Mutating a nanobody against an Actinomycetes DUF4258 domain-containing protein

Target sequence: MAQFLFVRRIRFTQSARKHRIGTARVLAVIRGQPPRIVPPPGPGLDEQWHWLGVDDRGLELEVIAVLTEKYLLVIHAMPTAFRRNEP

Starting nanobody (VHH): QVQLAETGGGLVQPGGARTLSCAASESVSSFEDMGWYRQAPGKPRELVAEIDDDGEISYGDSLKGRFTISRDNAANTVNLQMNNLAPEDTALYYCNALKLVGGWVATYWGQGTQVTVSS

Predicted starting complex, target first:
Amino acid sequence: MAQFLFVRRIRFTQSARKHRIGTARVLAVIRGQPPRIVPPPGPGLDEQWHWLGVDDRGLELEVIAVLTEKYLLVIHAMPTAFRRNEP
Amino acid sequence: QVQLAETGGGLVQPGGARTLSCAASESVSSFEDMGWYRQAPGKPRELVAEIDDDGEISYGDSLKGRFTISRDNAANTVNLQMNNLAPEDTALYYCNALKLVGGWVATYWGQGTQVTVSS
């Protein structure tokens, strides 16, 4: 469950805001299923938390975040239809 | 490897002011987030101030509007202006930075600079 994540503030990187997916839609995805934990490719990098899930309007989103000391940093949020074409 | 170096610490009288600077070994504009944390002996490290790459600023709850963070691209520093200092501000002050590296987050810390507030 995403109960642990309610204790922390959520922030978005500038790149995560490109598709204008708001906090409520991201939270719906995060609360709806556990993340897939993706280990970093090397030392000095933080693991990524990946969600693939349906928001409150029935649209599938991809959400990627990193858990920092102070907040959950969303680095990517977009509809899955755009994933392979996003630069 | 990114290097962060803090300067500006030292002894200051109560009510005084001081500016801390954090120099980075690469452009300060390349980081997603840069900021200042502090830790007094026996206490947990706490956020003082942070500024992200779009200029959004956050301050720690206990600072009462006395501290200002800014980015100086020409000097390649992130600066913390501290005003009306009090003994409770005595701490080791650390620079921190977050960077996206190939879609991954890297976290960097400086060694810290001591600020001591006493008469």

Residues are numbered sequentially along each chain, without an antibody numbering scheme. The structures and binding outcomes here are all in silico predictions, and none has been measured.

The site on the target combines strand residues (Arg11, Val38, Gln48, Val66, Leu73, Ile75), helical Ser15 and several loops. At the start, the nanobody's CDR3 lies along the target's Pro39 to Gln48 stretch and reaches Val66. Acidic residues in CDR1 and CDR2 face the target's Arg9, Arg11 and Arg17, while the framework meets its Glu69 and Lys70. Each mutant is built from, and compared with, the parent sequence, meaning the best design up to that point.

1. Leucine 98 to isoleucine and valine 105 to phenylalanine, both in CDR3, are together predicted to weaken binding severely. In the parent, Leu98 only grazes the target's Thr68, Tyr71 and Leu73, while Val105 rests against target Val66 and makes a backbone-to-backbone hydrogen bond with target Asp46. The mutant has no reliable modelled placement. A ring at 105 may crowd that backbone pairing, but the two mutations cannot be judged separately, and neither is kept.

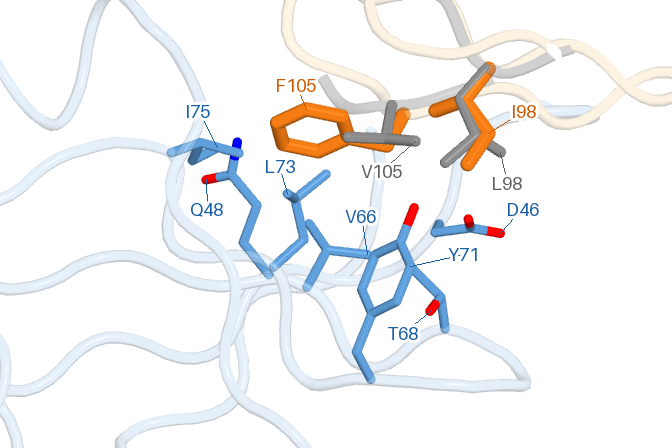
Leucine 98 to isoleucine and valine 105 to phenylalanine are overlaid on the parent's pose near target Asp46, Val66, Tyr71 and Leu73, with old side chains gray, new ones orange and target residues blue. Only one of the repeated predictions is pictured each time, with dashes for its possible hydrogen bonds; the text counts only contacts that most of the models share.

2. Threonine 107 to tyrosine, in CDR3, is expected to hurt badly. The parent's threonine hydrogen bonds to target Asp46, and the tyrosine mutant cannot be placed with confidence. Both side chains have a hydroxyl, but tyrosine holds it at the far end of a rigid ring, which plausibly cannot serve the same partner. Threonine stays.

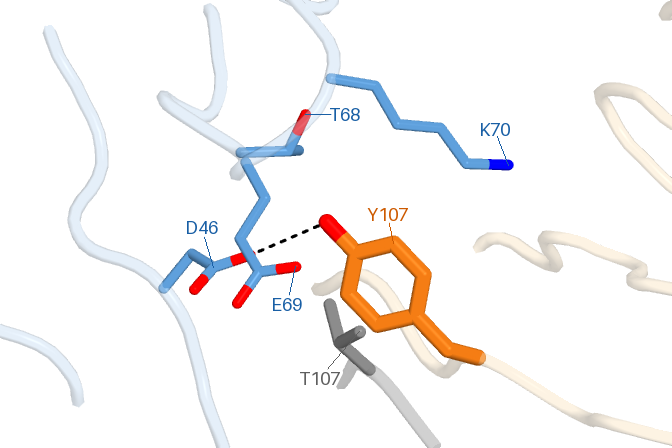
Threonine 107 to tyrosine, with target Asp46, Thr68, Glu69 and Lys70.

3. With aspartate 52 to leucine, in CDR2, predicted affinity increases. A salt bridge to target Arg11 gives way to nonpolar contact with the same residue. The nanobody's Asp33 also loses its bridge to Arg11, but its Glu56 gains one, and its Tyr37 shifts from target Lys70 to Glu69. Arginine has a hydrocarbon stem as well as a charged tip, so a likely reading is that this acid-rich surface can spare a charge and benefits from covering the stem. This mutant becomes the parent sequence.

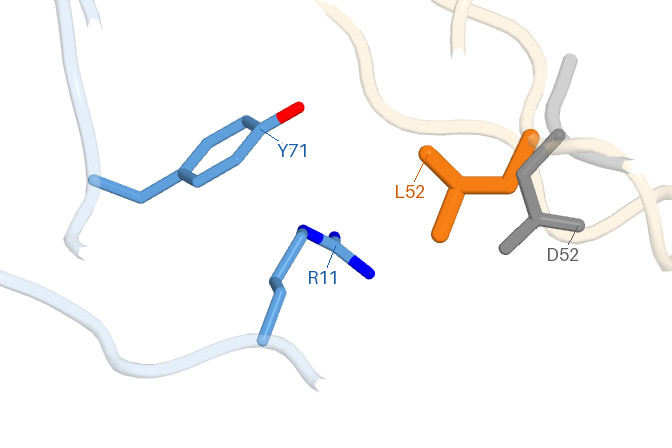
Aspartate 52 to leucine, with target Arg11 and Tyr71.

4. Valine 105 to tyrosine is predicted to destabilize the complex greatly. No dependable pose remains to show what replaces valine's contact with target Val66 or its backbone bond to target Asp46. This time the aromatic ring is the only mutation, which supports the idea that the position has limited room. The parent is unchanged.

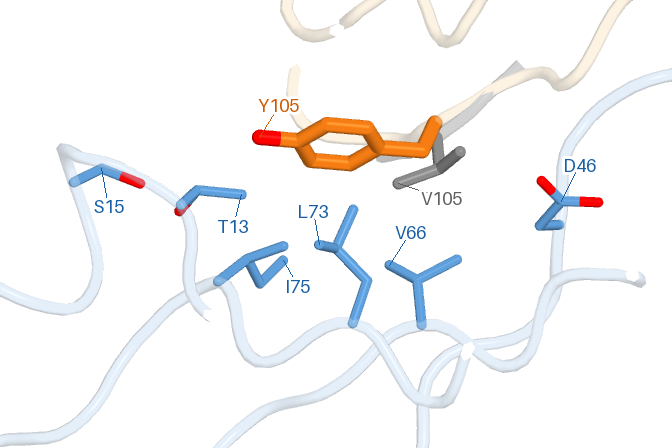
Valine 105 to tyrosine, with target Asp46, Val66, Leu73 and Ile75.

5. Tryptophan 104 to glutamine, in CDR3, is predicted to impair binding heavily. The parent's indole lies against the target's Val38, Pro39, Pro40, Pro41, Leu45 and Gln48, whereas the mutant finds no convincing position on the target. Proline rings make good partners for a flat aromatic face, and a smaller, polar glutamine probably cannot cover them. Tryptophan is retained.

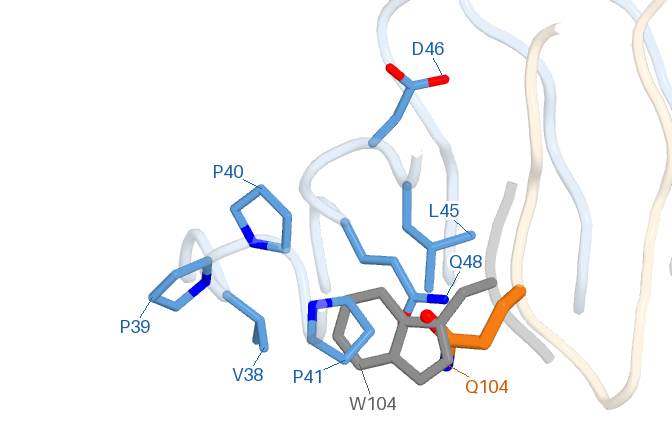
Tryptophan 104 to glutamine, with target Val38, Pro39 to Pro41, Leu45 and Gln48.

6. When tryptophan 104 to tyrosine is combined with valine 105 to glutamate, predicted affinity decreases sharply. The binding geometry becomes uncertain, so only the old contacts can guide us. Tyrosine offers less ring surface to the target's prolines, and glutamate would bring a negative charge near the target's nonpolar Val66 and acidic Asp46. Either could be responsible, and both are discarded.

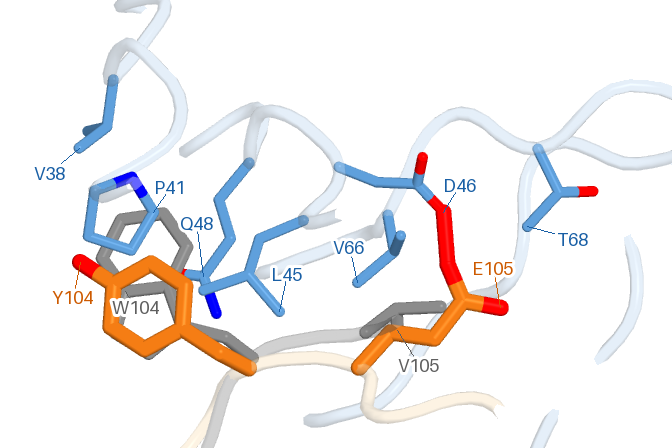
Tryptophan 104 to tyrosine and valine 105 to glutamate, with target Val38, Pro41, Leu45, Asp46 and Val66.

7. Valine 105 to isoleucine leaves predicted binding about the same. Isoleucine keeps the backbone bond to target Asp46 and the contact with Val66, and also reaches the target's Leu73 and Ile75. Like valine, it is nonpolar and branched at the beta carbon, which may be why it fits. The added contact brings no clear gain, so the parent keeps valine.

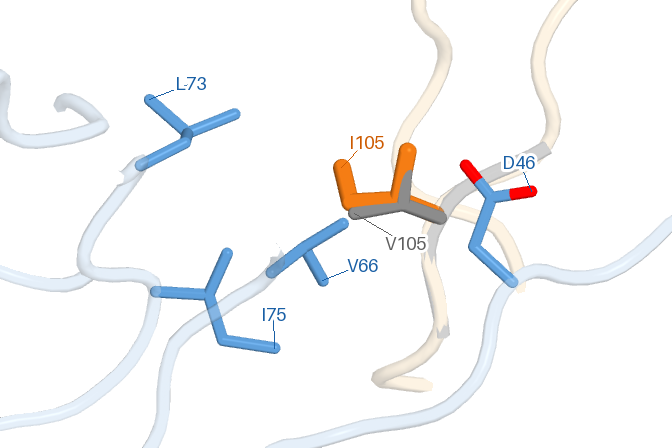
Valine 105 to isoleucine, with target Asp46, Val66, Leu73 and Ile75.

8. Tryptophan 104 to methionine is predicted to weaken binding drastically. Tryptophan's broad contact with the target's proline-rich loop is given up, and no trustworthy complex emerges. Methionine is hydrophobic but narrow and flexible, suggesting that hydrophobicity alone cannot stand in for a wide, rigid ring. The mutation is dropped.

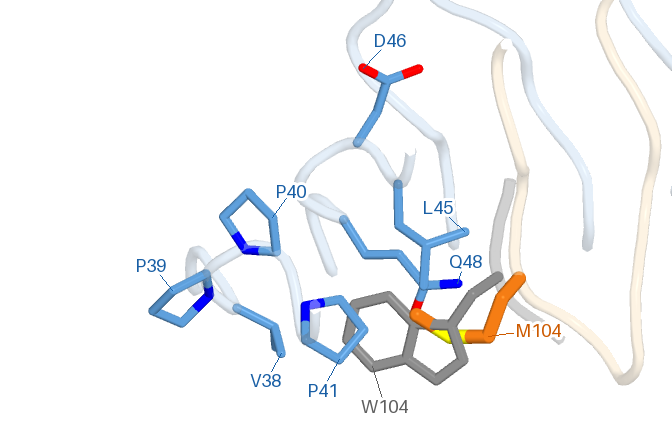
Tryptophan 104 to methionine, with target Val38, Pro39 to Pro41, Leu45 and Gln48.

9. Aspartate 33 to asparagine, in CDR1, is expected neither to help nor to hurt. Both side chains hydrogen bond to target Tyr71, so the charge seems unnecessary for that job. Elsewhere, the nanobody's Asp53 gains a salt bridge to target Arg17 and its Leu52 meets Tyr71, while its Tyr37 and Arg45 lose hold of target Glu69. These shifts may offset one another. Aspartate remains.

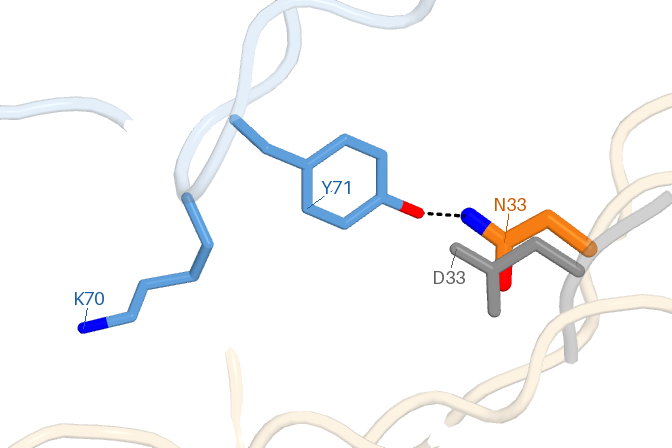
Aspartate 33 to asparagine, with target Lys70 and Tyr71.

10. Valine 105 to asparagine is predicted to impair binding severely. Yet asparagine keeps both the backbone bond to target Asp46 and the contact with Val66, and the nanobody's Asp53 even picks up target Gln14. The contacts do not explain the loss. One possibility is that a polar amide gives up water next to a nonpolar surface without finding a partner in return. Valine stays.

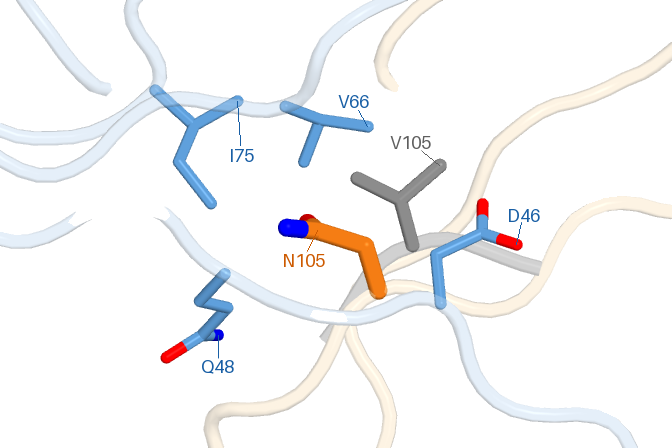
Valine 105 to asparagine, with target Asp46, Gln48, Val66 and Ile75.

11. For leucine 100 to glutamine, in CDR3, predicted affinity is essentially unchanged. Leucine only brushes the target's Ser15 and Ile75, whereas glutamine hydrogen bonds to Thr13 and Ser15 and lies against Thr13 and Ile75. The nanobody's Asp53 and Asp54 also rearrange their salt bridges to the target's arginines. New hydrogen bonds often just replace bonds to water, which could explain the flat result. Leucine is kept.

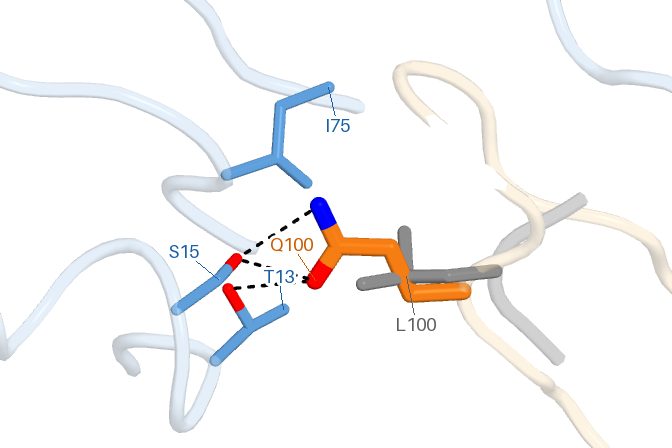
Leucine 100 to glutamine, with target Thr13, Ser15 and Ile75.

12. Leucine 52 to glutamine together with leucine 100 to arginine is predicted to leave the complex about as stable as before. Gln52 still lies along target Arg11 and adds a hydrogen bond to it, while Arg100 settles against target Ile75. The framework loses its contacts with target Glu69 and changes how it holds Lys70. Both positions appear to accept long polar side chains, although opposing effects could be cancelling. Neither mutation is carried forward.

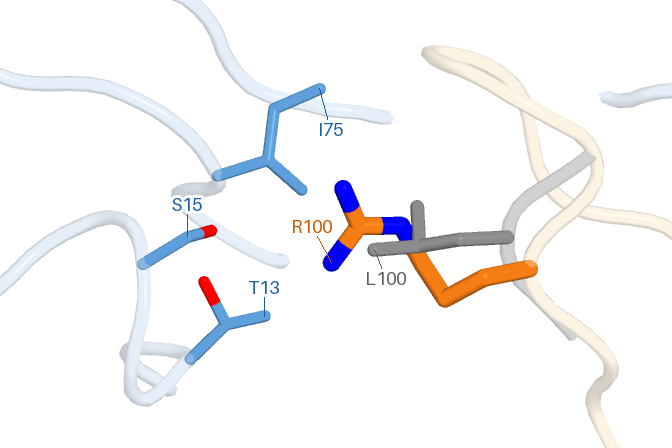
Leucine 100 to arginine, with target Thr13, Ser15 and Ile75.

13. Threonine 107 to aspartate is expected to hurt. The hydrogen bond to target Asp46 is replaced by two negative charges sitting close together, and repulsion is the natural explanation. Farther away, the nanobody's Glu56 also loses its salt bridge to target Arg11. The parent stands.

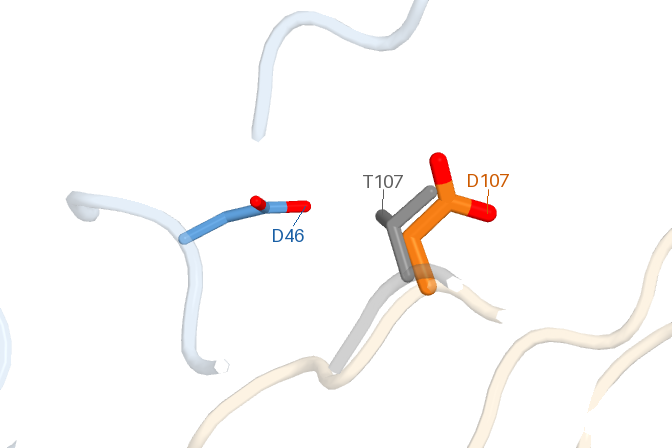
Threonine 107 to aspartate, with target Asp46.

14. Glutamate 32 to leucine in CDR1, paired with glutamate 56 to arginine in CDR2, is predicted to weaken binding. Leu32 touches target Thr13 just as the glutamate did. Position 56, however, trades a salt bridge with target Arg11 for a positive charge near target Arg17, and new contacts between the nanobody's Asp53 and target Gln14 do not make up the difference. The charge reversal is the likelier cause, though it is not tested alone. Both glutamates stay.

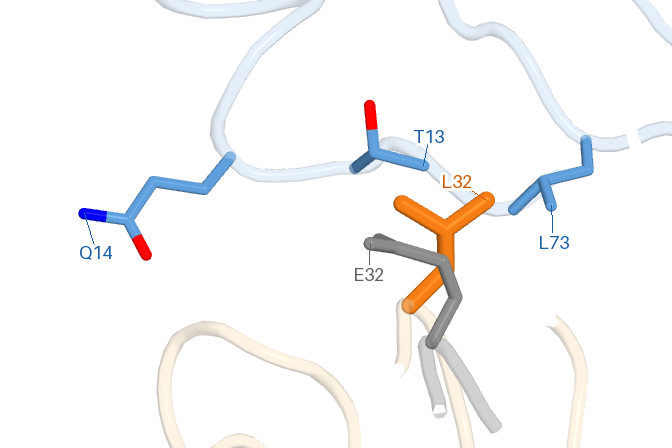
Glutamate 32 to leucine, with target Thr13, Gln14 and Leu73.

15. Tryptophan 104 to valine is predicted to destabilize the complex profoundly. Again there is no reliable bound structure. A short branched side chain presumably cannot span the target surface from Val38 across the prolines to Leu45 and Gln48, in line with the glutamine and methionine mutants. Tryptophan remains.

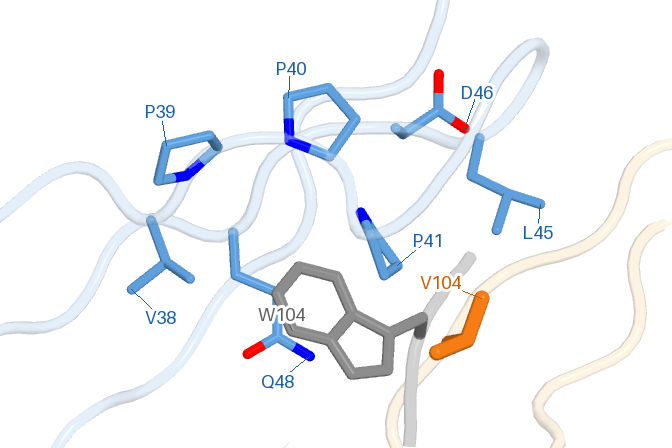
Tryptophan 104 to valine, with target Val38, Pro39 to Pro41, Leu45 and Gln48.

16. Serine 58 to phenylalanine in CDR2, along with threonine 107 to arginine, is predicted to strengthen binding greatly. Position 58 gives up a hydrogen bond to target Arg11 and lays its ring against the target's Arg9, Lys70 and Tyr71, whose long stems and aromatic ring suit it. Arg107 replaces threonine's hydrogen bond with a salt bridge to target Asp46, lies along that residue, and bonds backbone to backbone with target Gly44. Meanwhile, the nanobody's Asp53 gains a bridge to Arg11, and its Arg45 and Asp54 lose theirs to target Glu69 and Arg17. Either mutation could contribute, and the pair enters the parent sequence.

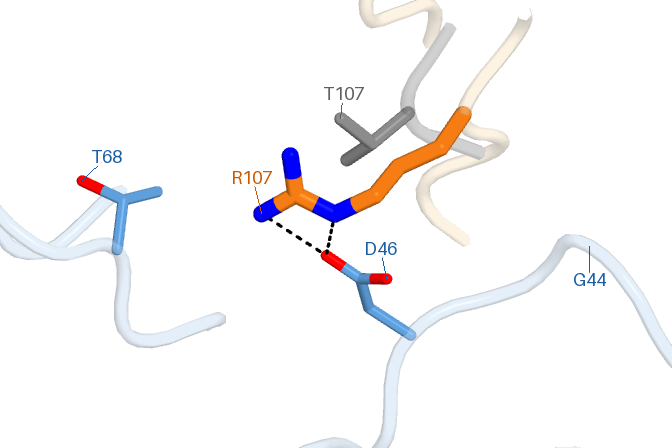
Threonine 107 to arginine, with target Gly44, Asp46 and Thr68.

17. With arginine 107 to asparagine, predicted affinity decreases steeply. Asparagine only skims the target's Gly44 and Asp46, losing both the salt bridge and the backbone bond. The nanobody's Phe58 also slips off target Lys70, although its Arg45 regains target Glu69. Since only position 107 is mutated, arginine's reach and charge appear to matter in this parent, but the separate worth of Phe58 remains unknown. Arginine is kept.

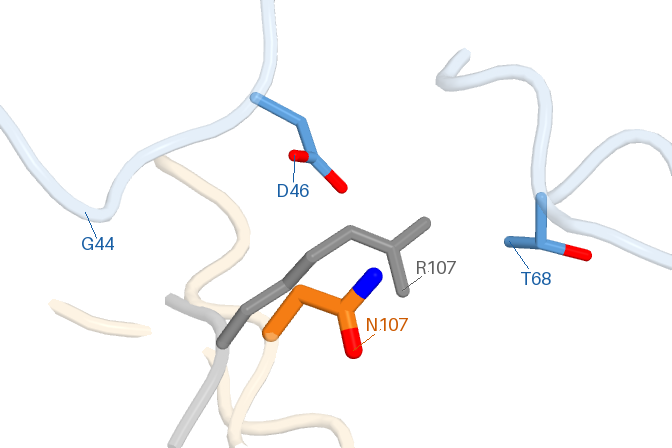
Arginine 107 to asparagine, with target Gly44, Asp46 and Thr68.

The best design overall is mutant 16, which carries aspartate 52 to leucine, serine 58 to phenylalanine and threonine 107 to arginine. Its interface is modelled with confidence, and it is predicted to bind far better than the starting nanobody.

Final sequence: QVQLAETGGGLVQPGGARTLSCAASESVSSFEDMGWYRQAPGKPRELVAEILDDGEIFYGDSLKGRFTISRDNAANTVNLQMNNLAPEDTALYYCNALKLVGGWVARYWGQGTQVTVSS

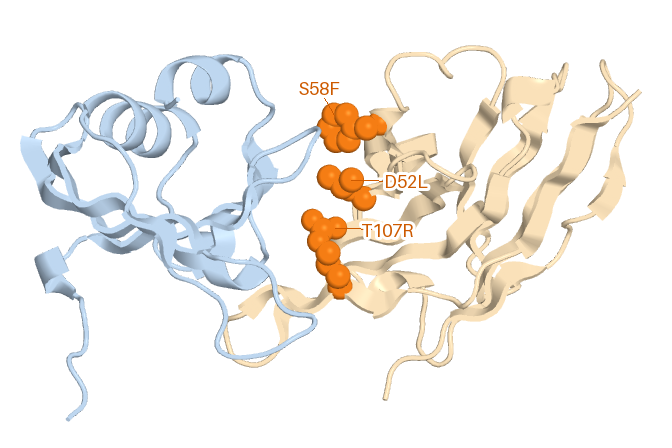
The whole final complex, with the target pale blue, the nanobody pale orange and the side chains that differ from the start as orange spheres.

Against this target, the predictions favor a CDR3 with tryptophan at 104 to cover the target's proline-rich loop, and valine or isoleucine at 105 to sit by target Val66 and pair with the Asp46 backbone. At 107 they favor arginine, long and positive, facing the target's Asp46. Nanobody positions 33 and 100 look more forgiving.

In CDR2, the predictions favor a mix of acids and uncharged contact surface. Nanobody Asp53, Asp54 and Glu56 pair with target Arg11, and Glu56 also with Arg9. Leucine at 52 covers Arg11 and Tyr71, and phenylalanine at 58, favored in combination with Arg107, lies against the target's Arg9, Lys70 and Tyr71. The modelled results argue against smaller side chains at 104, aromatic or polar ones at 105, tyrosine, aspartate or asparagine at 107, and probably a positive charge at 56.